Editing a nanobody against a DUF1652 protein

The target is a DUF1652 domain-containing protein from Pseudomonadaceae.

Target sequence: MNPPSCHDVAELLHRSYPLFDFTCDRQEDGRYLISLQSRYTSTPRTNVIGIHGNELRTDRQVRDLGMELICGLM

Starting nanobody binder, numbered sequentially along the chain: QVQLVESGGGLVQAGGSLRLSCAASGFTLDSDIIAWYRQAPGKEREWVAAIFVYIDATKYADSVKGRFTISRDNAKNTVYLQMNSLKPEDTAVYYCYVLSEGQYWGQGTQVTVSA

The two are predicted to dock like this:
């Protein structure tokens, strides 16, 4: 399987959670860094490292990860 | 602009049920996150349940999974928390929360669960 595209991951997260700004970058070890910040609160931006590409294979997996990350901020 | 009014709290015996309501105005349902928090005496406010409106998904705190259900009625712009199998540990002030173009809190409704 091809590794998940960071562009596609970030785009899906933006479409799914429009109140949040996401970025996605692939790290040197092949794992992913996803950062997020609420667009409308003063909370600082959060970086989450070490995400395995197998958690990002489907749209549902990406959306589920987005929910987990947002709930972690709540 | 956003206004949140909770109702439905009260006194109930352990094992009983209550339904909380939160009537909201001034926000769009397609981009909002709606949640219930609670705060027991002497404790910090804790997250209980959430609706991610845009993707039509719900998530629950472990302590309430299987007992509480969050839902909404789009026509009434109202969010509900159905609380079943209530325990004394569920005693708290329950707050409605909306994340939209800001964050907004209701005034709270007291839930008291007696043994």
């Amino acid at each position: 399987m091809n590794p998940p595209s960071c562009h596609d991951v970030a785009e899906l997260l933006h479409r799914s959670y429009p109140l949040f700004d996401f970025t996605c970058d692939r790290q040197e070890d092949g794992r992913y860094l996803i950062s997020l910040q609420s667009r409308y609160t003063s909370t600082p931006r959060t970086n989450v490292i070490g995400i395995h590409g197998n958690e990002l294979r489907t749209d549902r997996q990406v959306r589920d990860l987005g929910m987990e990350l947002i709930c972690g901020l709540m | 602009q956003v206004q949140l009014v909770e109702s439905g709290g009260g006194l109930v015996q352990a094992g009983g049920s209550l339904r909380l309501s939160c009537a909201a105005s001034g926000f769009t349902l397609d981009s909002d996150i709606i949640a219930w928090y609670r705060q027991a005496p002497g404790k910090e406010r804790e997250w209980v349940a959430a609706i991610f409106v845009y993707i039509d998904a719900t998530k629950y705190a472990d302590s309430v999974k299987g007992r509480f259900t969050i839902s909404r009625d789009n026509a009434k712009n109202t969010v509900y928390l159905q609380m079943n199998s209530l325990k004394p540990e569920d005693t708290a002030v329950y707050y409605c929360y909306v994340l939209s173009e800001g964050q907004y809190w209701g005034q709270g409704t007291q839930v008291t669960v007696s043994a």

All structures and binding outcomes here are computed predictions, not measurements.

Trial 1. With the starting design as the reference, how does S31P look for binding?

Prediction: Unremarkable, with binding about unchanged. The binder's Ser31, in CDR1, only grazes target Leu19, and proline makes no consistent contact, so there seems little to lose here. The edit is not kept.

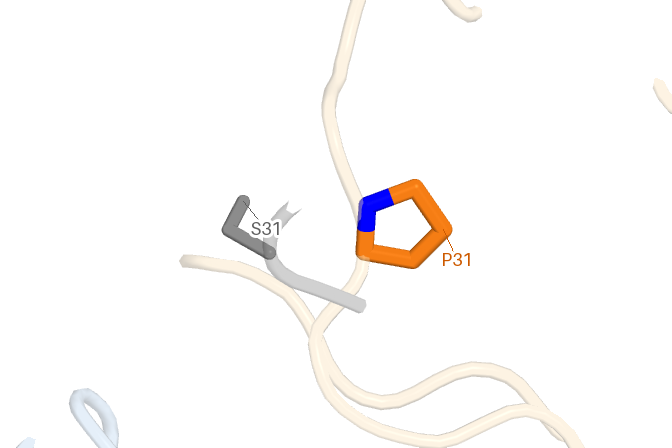
S31P, with the old binder overlaid on the new pose, the old side chain gray and the new orange; target residues, elsewhere blue, are too distant to draw. In every panel, a dashed line is a polar contact in that particular model; the discussion ignores those that don't recur across predictions.

Trial 2. What is the binding outcome of A50Q+K59N+G102T?

Prediction: A large reduction. The variant cannot be placed reliably on the target. In the reference, binder Lys59 in CDR2 forms a salt bridge with target Glu68 and rests against Cys71, while binder Ala50 and Gly102 make little or no contact. Neutral asparagine cannot keep that charge pair, a plausible cost, though any of the edits could be responsible. The reference stands.

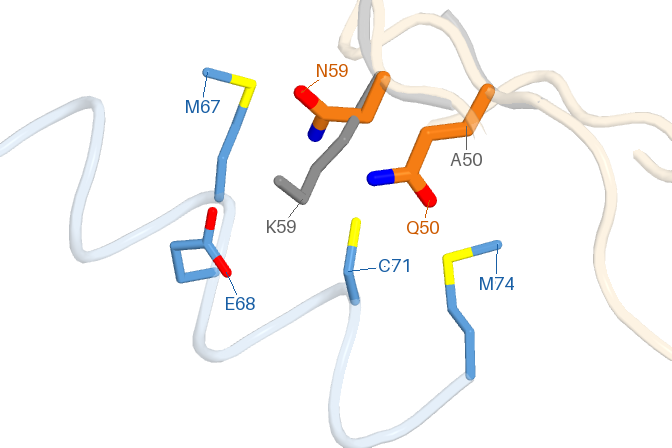
K59N and A50Q, overlaid on the earlier pose, with target Met67, Glu68, Cys71 and Met74.

Trial 3. Is I33R+F52W+E101Q a gain-of-affinity combination?

Prediction: No, expected affinity falls sharply. No dependable complex emerges. In the reference, binder Ile33 in CDR1 meets target Phe20, binder Phe52 in CDR2 nestles among target Tyr17, Met67, Ile70 and Cys71, and binder Glu101 in CDR3 touches target Tyr40. A charge at 33 or a larger ring at 52 may suit this mostly nonpolar surface poorly. The edits are dropped.

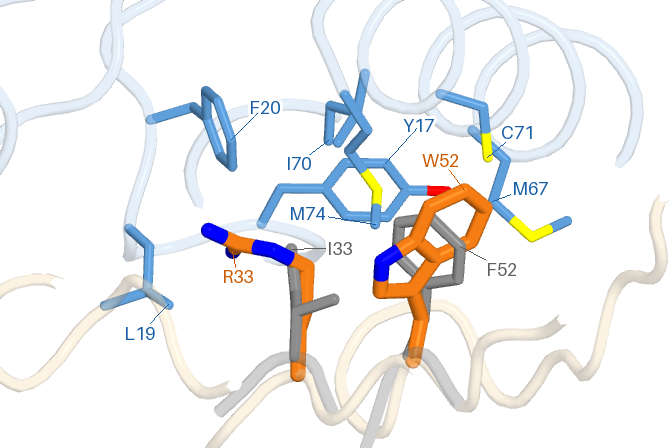
F52W and I33R, overlaid on the earlier pose, with target residues including Tyr17, Phe20, Met67 and Ile70.

Trial 4. How does F52Y+I55L change binding?

Prediction: It erodes binding severely. The bound arrangement becomes uncertain. Tyrosine adds a hydroxyl to the binder ring beside target Met67 and Ile70, where it may lack a polar partner. Leucine shifts the branch point of binder Ile55, which lies against target Ser16 and Tyr17. Their effects cannot be separated, and neither edit is kept.

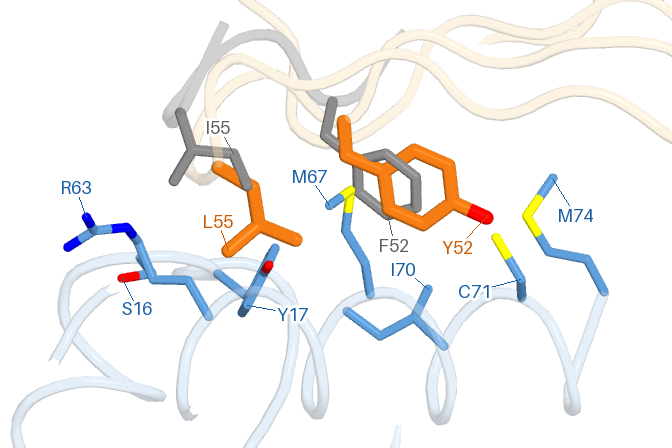
F52Y and I55L, overlaid on the earlier pose, with target residues including Ser16, Tyr17, Met67 and Ile70.

Trial 5. Is the Y54T+G102S variant going to bind the target worse?

Prediction: No, better. Binder Tyr54 in CDR2 leans on target Ser16 and Pro18. The smaller threonine keeps the Pro18 contact and forms a hydrogen bond to the Ser16 backbone. In CDR3, binder Ser102 gives up glycine's faint contact with target Tyr40. The hydrogen bond may contribute, but neither edit is tested alone. Both enter the new reference.

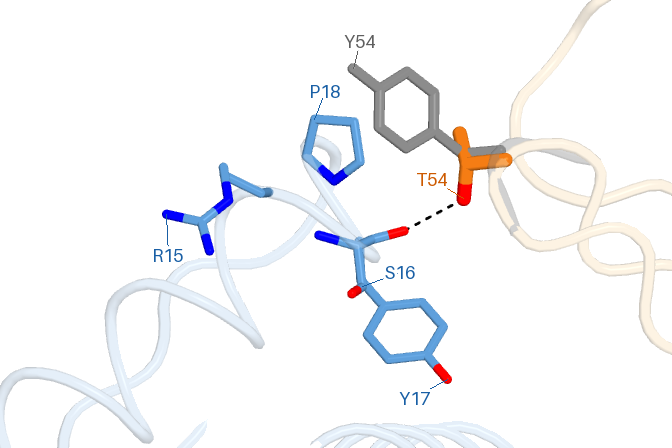
Y54T with target Arg15, Ser16, Tyr17 and Pro18.

Trial 6. How does D32T look for binding?

Prediction: Unremarkable, with no meaningful shift. Binder Asp32 in CDR1 sits against target Pro18 and Leu19, whereas threonine merely brushes Leu19. Contacts between a charged side chain and these nonpolar loop residues are perhaps worth little. The reference keeps Asp32.

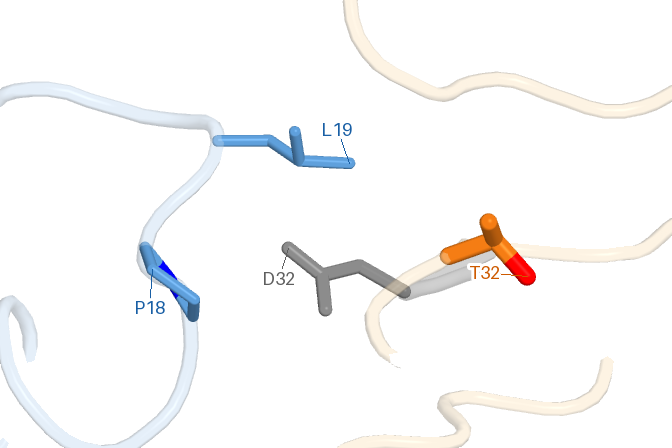
D32T with target Pro18 and Leu19.

Trial 7. What is the binding outcome of D32T+I55V+Q103E?

Prediction: An improvement. Binder Val55, one carbon smaller than isoleucine, retains target Ser16 and Tyr17 and exchanges Met67 for Arg63. Binder Glu103 in CDR3 touches target Thr41 as glutamine does, and binder Thr32 again only brushes target Leu19. Since D32T alone is neutral, the gain probably involves the other edits, though the contacts do not show how. All three are carried forward.

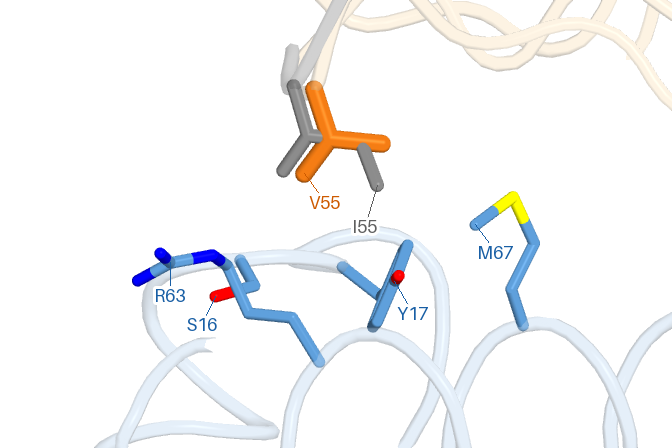
I55V with target Ser16, Tyr17, Arg63 and Met67.

Trial 8. Is A57I a gain-of-affinity substitution?

Prediction: No, it greatly reduces modelled affinity. Alanine and isoleucine at this CDR2 position both contact Met67 on a target helix. Elsewhere, target Met74 gains binder Ile33 as a neighbour and loses binder Trp47. The branched side chain may be too bulky and nudge the binder out of position. Ala57 stays.

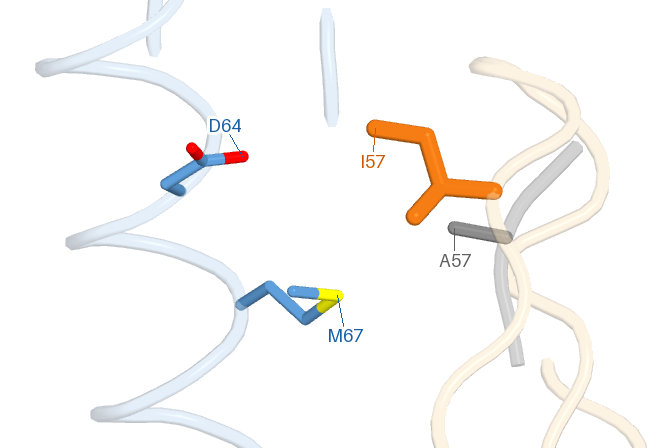
A57I with target Asp64 and Met67.

Trial 9. Briefly, what does I33P do to binding?

Prediction: It weakens binding greatly. The variant finds no convincing position on the target. Binder Ile33 offers a hydrophobic surface to target Phe20. Proline has less reach, lacks a backbone NH and constrains the chain, so it may disturb both that contact and the shape of CDR1. Ile33 stays.

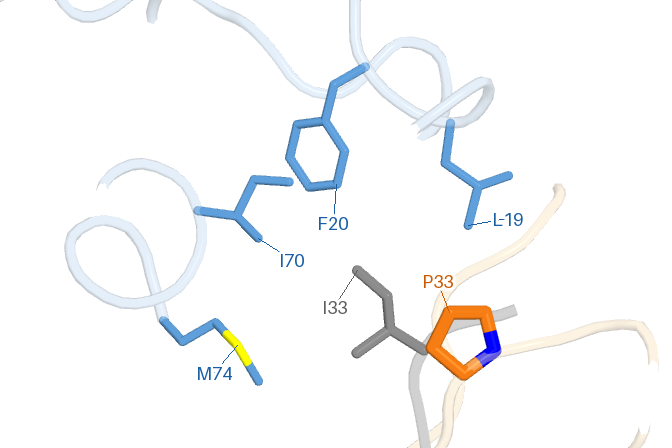
I33P, overlaid on the earlier pose, with target Leu19, Phe20, Ile70 and Met74.

Trial 10. Is the T54H variant going to bind the target worse?

Prediction: Yes, much worse. Binder Thr54 hydrogen-bonds to the backbone of target Ser16. Histidine bonds to the backbone of target Arg15 instead, while touching Ser16 and Pro18. These contacts alone do not explain so large a loss, although a compact side chain may fit this spot more comfortably than a ring. Thr54 stays.

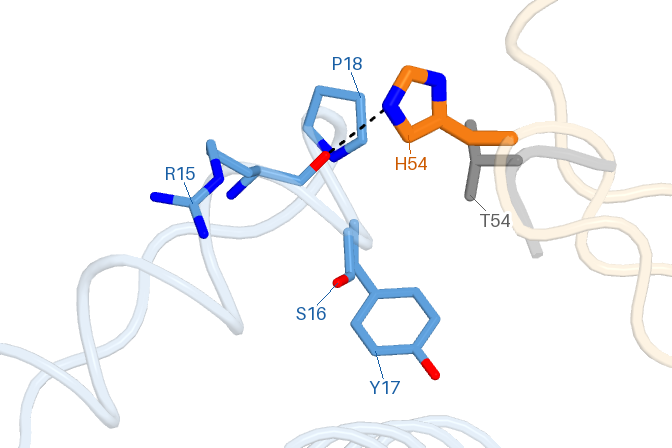
T54H with target Arg15, Ser16, Tyr17 and Pro18.

Trial 11. How does A50M look for binding?

Prediction: Promising, as binding improves. Binder Ala50 in CDR2 scarcely reaches target Met74, whereas the long, flexible methionine settles against it. Met74 also gains contact with binder Ile33 and Tyr97 while losing the framework's Tyr37. The edit probably fills spare room around this hydrophobic target residue. Met50 joins the reference.

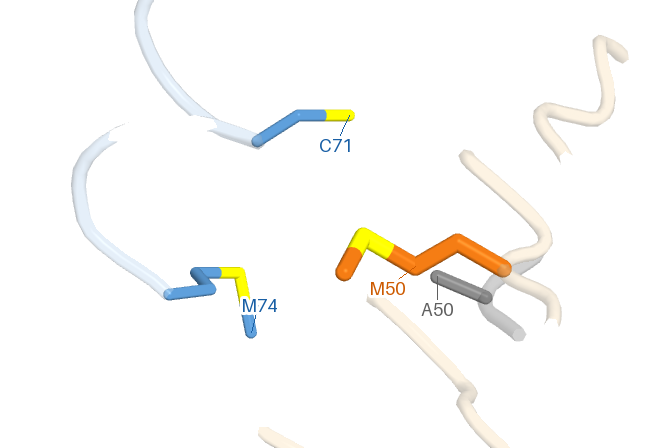
A50M with target Cys71 and Met74.

Trial 12. What is the binding outcome of T32Y+T54I+L99Q?

Prediction: A large reduction. Binder position 54 loses its hydrogen bond to target Ser16 and only skims Met67. In CDR3, binder Leu99 covers target Leu19 and Phe20, but glutamine instead touches Pro18 and bonds to the Arg15 backbone. Binder position 32 moves its faint contact from target Leu19 to Ser16, Arg63 and Met67. So many new partners suggest that the whole binder shifts. The reference stands.

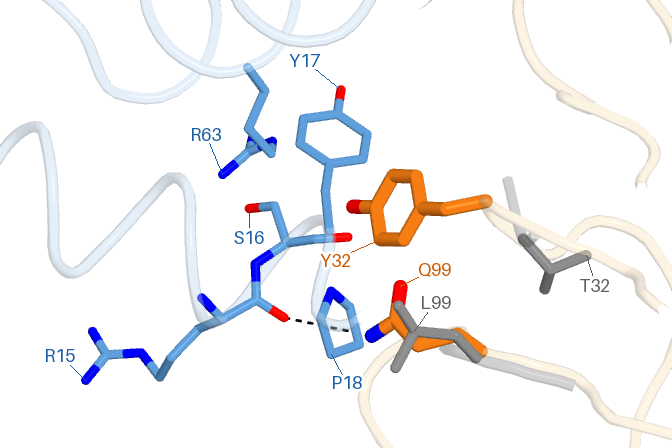
L99Q and T32Y, with the old binder overlaid on the new pose, beside target Arg15, Ser16, Tyr17, Pro18 and Arg63.

Trial 13. Is I33F+F52I+T54M a gain-of-affinity combination?

Prediction: No, computed affinity drops steeply. The variant's placement is too uncertain to assign contacts. The edits put a ring where binder Ile33 meets target Phe20 and Met74, remove the ring facing target Tyr17, and take away the hydroxyl near target Ser16. All the new side chains are hydrophobic, so that property alone appears insufficient. None is kept.

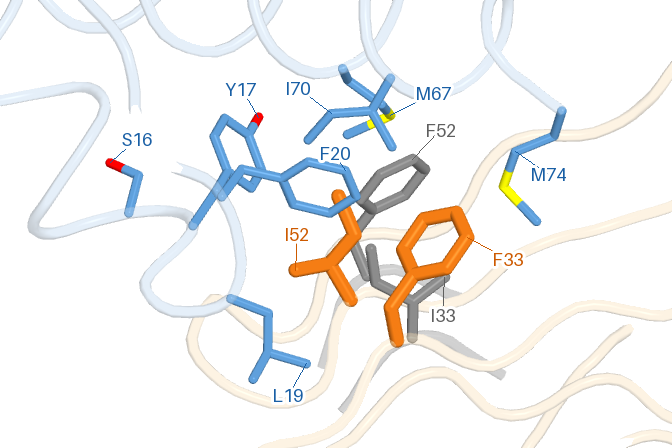
F52I and I33F with target residues including Tyr17, Phe20, Met67, Ile70 and Met74.

Trial 14. In short, how does F52L change binding?

Prediction: It erodes binding severely. Binder Leu52 still reaches target Tyr17, Met67 and Ile70 but loses Cys71, which binder Met50 now touches. This single edit isolates position 52 and suggests that the flat phenyl ring fills the site in a way the smaller leucine cannot. Phe52 stays.

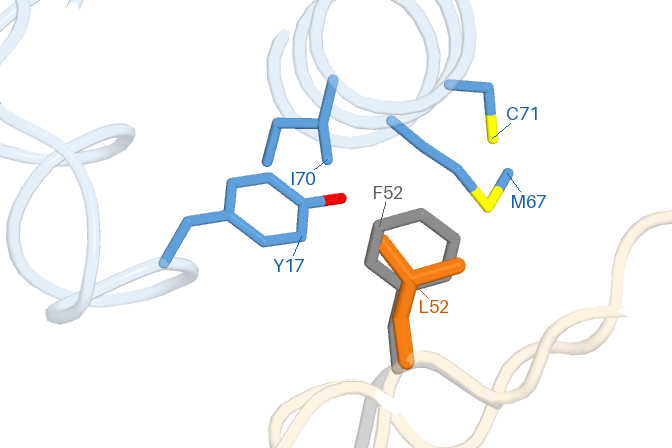
F52L with target Tyr17, Met67, Ile70 and Cys71.

Trial 15. Is the S31N+F52L+L99F variant going to bind the target worse?

Prediction: Yes, far worse. No trustworthy bound structure results. Binder Ser31 is peripheral, while phenylalanine adds bulk where binder Leu99 meets target Leu19 and Phe20. F52L is already very costly alone, so the other edits evidently fail to rescue it, but their own effects remain unknown. The reference stands.

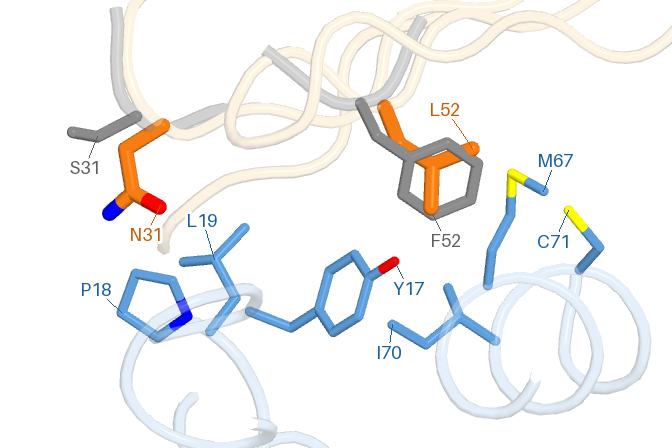
F52L and S31N with target Tyr17, Pro18, Leu19, Met67, Ile70 and Cys71.

Trial 16. How does F52R+S100G look for binding?

Prediction: Poor; binding deteriorates sharply. The complex cannot be modelled with confidence. Arginine brings a charge to the largely nonpolar site of binder Phe52, a likely penalty. Binder Ser100 has only glancing contact with target Leu19 and Tyr40, though glycine could loosen CDR3. Both edits are dropped.

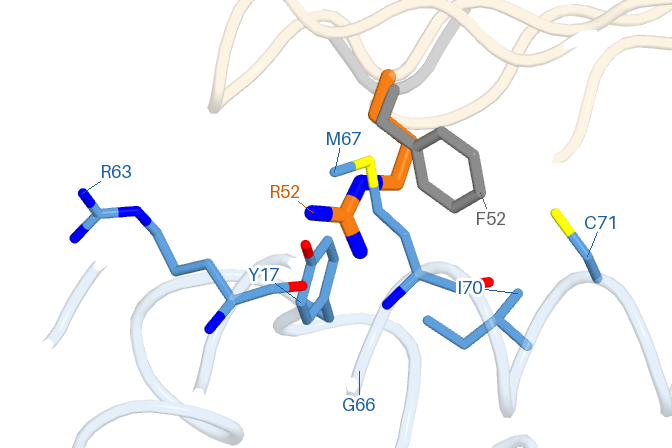
F52R, overlaid on the earlier pose, with target residues including Tyr17, Arg63, Met67 and Ile70.

Trial 17. What is the binding outcome of I33T?

Prediction: A large reduction. Binder Ile33 spans target Phe20 and Met74, but the shorter, more polar threonine reaches only Met74. Binder Met50 picks up target Cys71, apparently without making up for the lost hydrophobic contact. Ile33 stays.

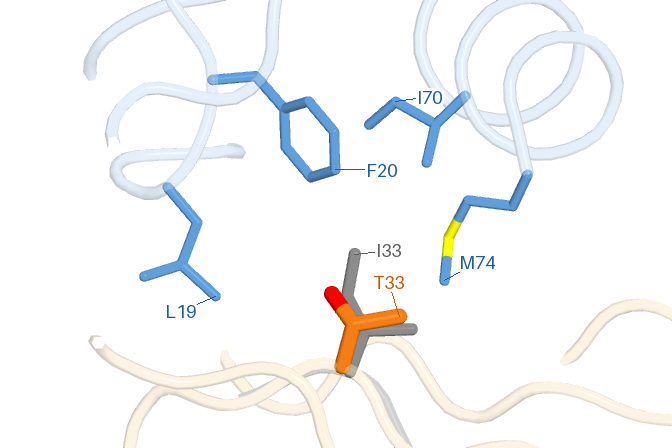
I33T with target Leu19, Phe20, Ile70 and Met74.

The best design overall comes from trial 11 and carries D32T+A50M+Y54T+I55V+G102S+Q103E. It is predicted to bind far better than the start, with moderate confidence in the modelled interface.

Final sequence: QVQLVESGGGLVQAGGSLRLSCAASGFTLDSTIIAWYRQAPGKEREWVAMIFVTVDATKYADSVKGRFTISRDNAKNTVYLQMNSLKPEDTAVYYCYVLSESEYWGQGTQVTVSA

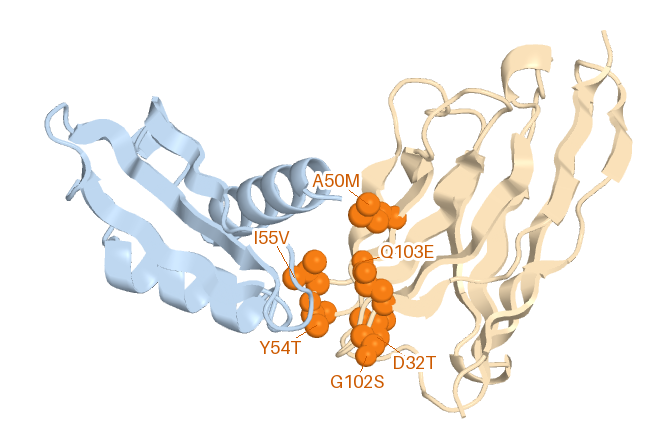
The final complex, with the target pale blue, the binder pale orange and side chains that differ from the start as orange spheres.

The predictions favor a closely fitted hydrophobic core. Binder Phe52 lies among target Tyr17, Met67, Ile70 and Cys71, binder Ile33 bridges target Phe20 and Met74, and binder Met50 reaches that same methionine. Nearby they favor small binder side chains: Ala57 against target Met67, and Thr54 hydrogen-bonded to the target's Ser16 backbone. Val55, Ser102 and Glu103 in the binder are supported only in combinations, while the single edits at 31 and 32 matter little.

The modelled interface also pairs binder Lys59 with target Glu68, binder Leu99 with target Leu19 and Phe20, and the binder's framework Trp47 with target Cys71, through packing and a backbone hydrogen bond. Keeping these is prudent, although none is tested alone. The predictions argue against replacing the phenyl ring at 52, putting proline or a short polar residue at 33, and adding bulk at 54 or 57.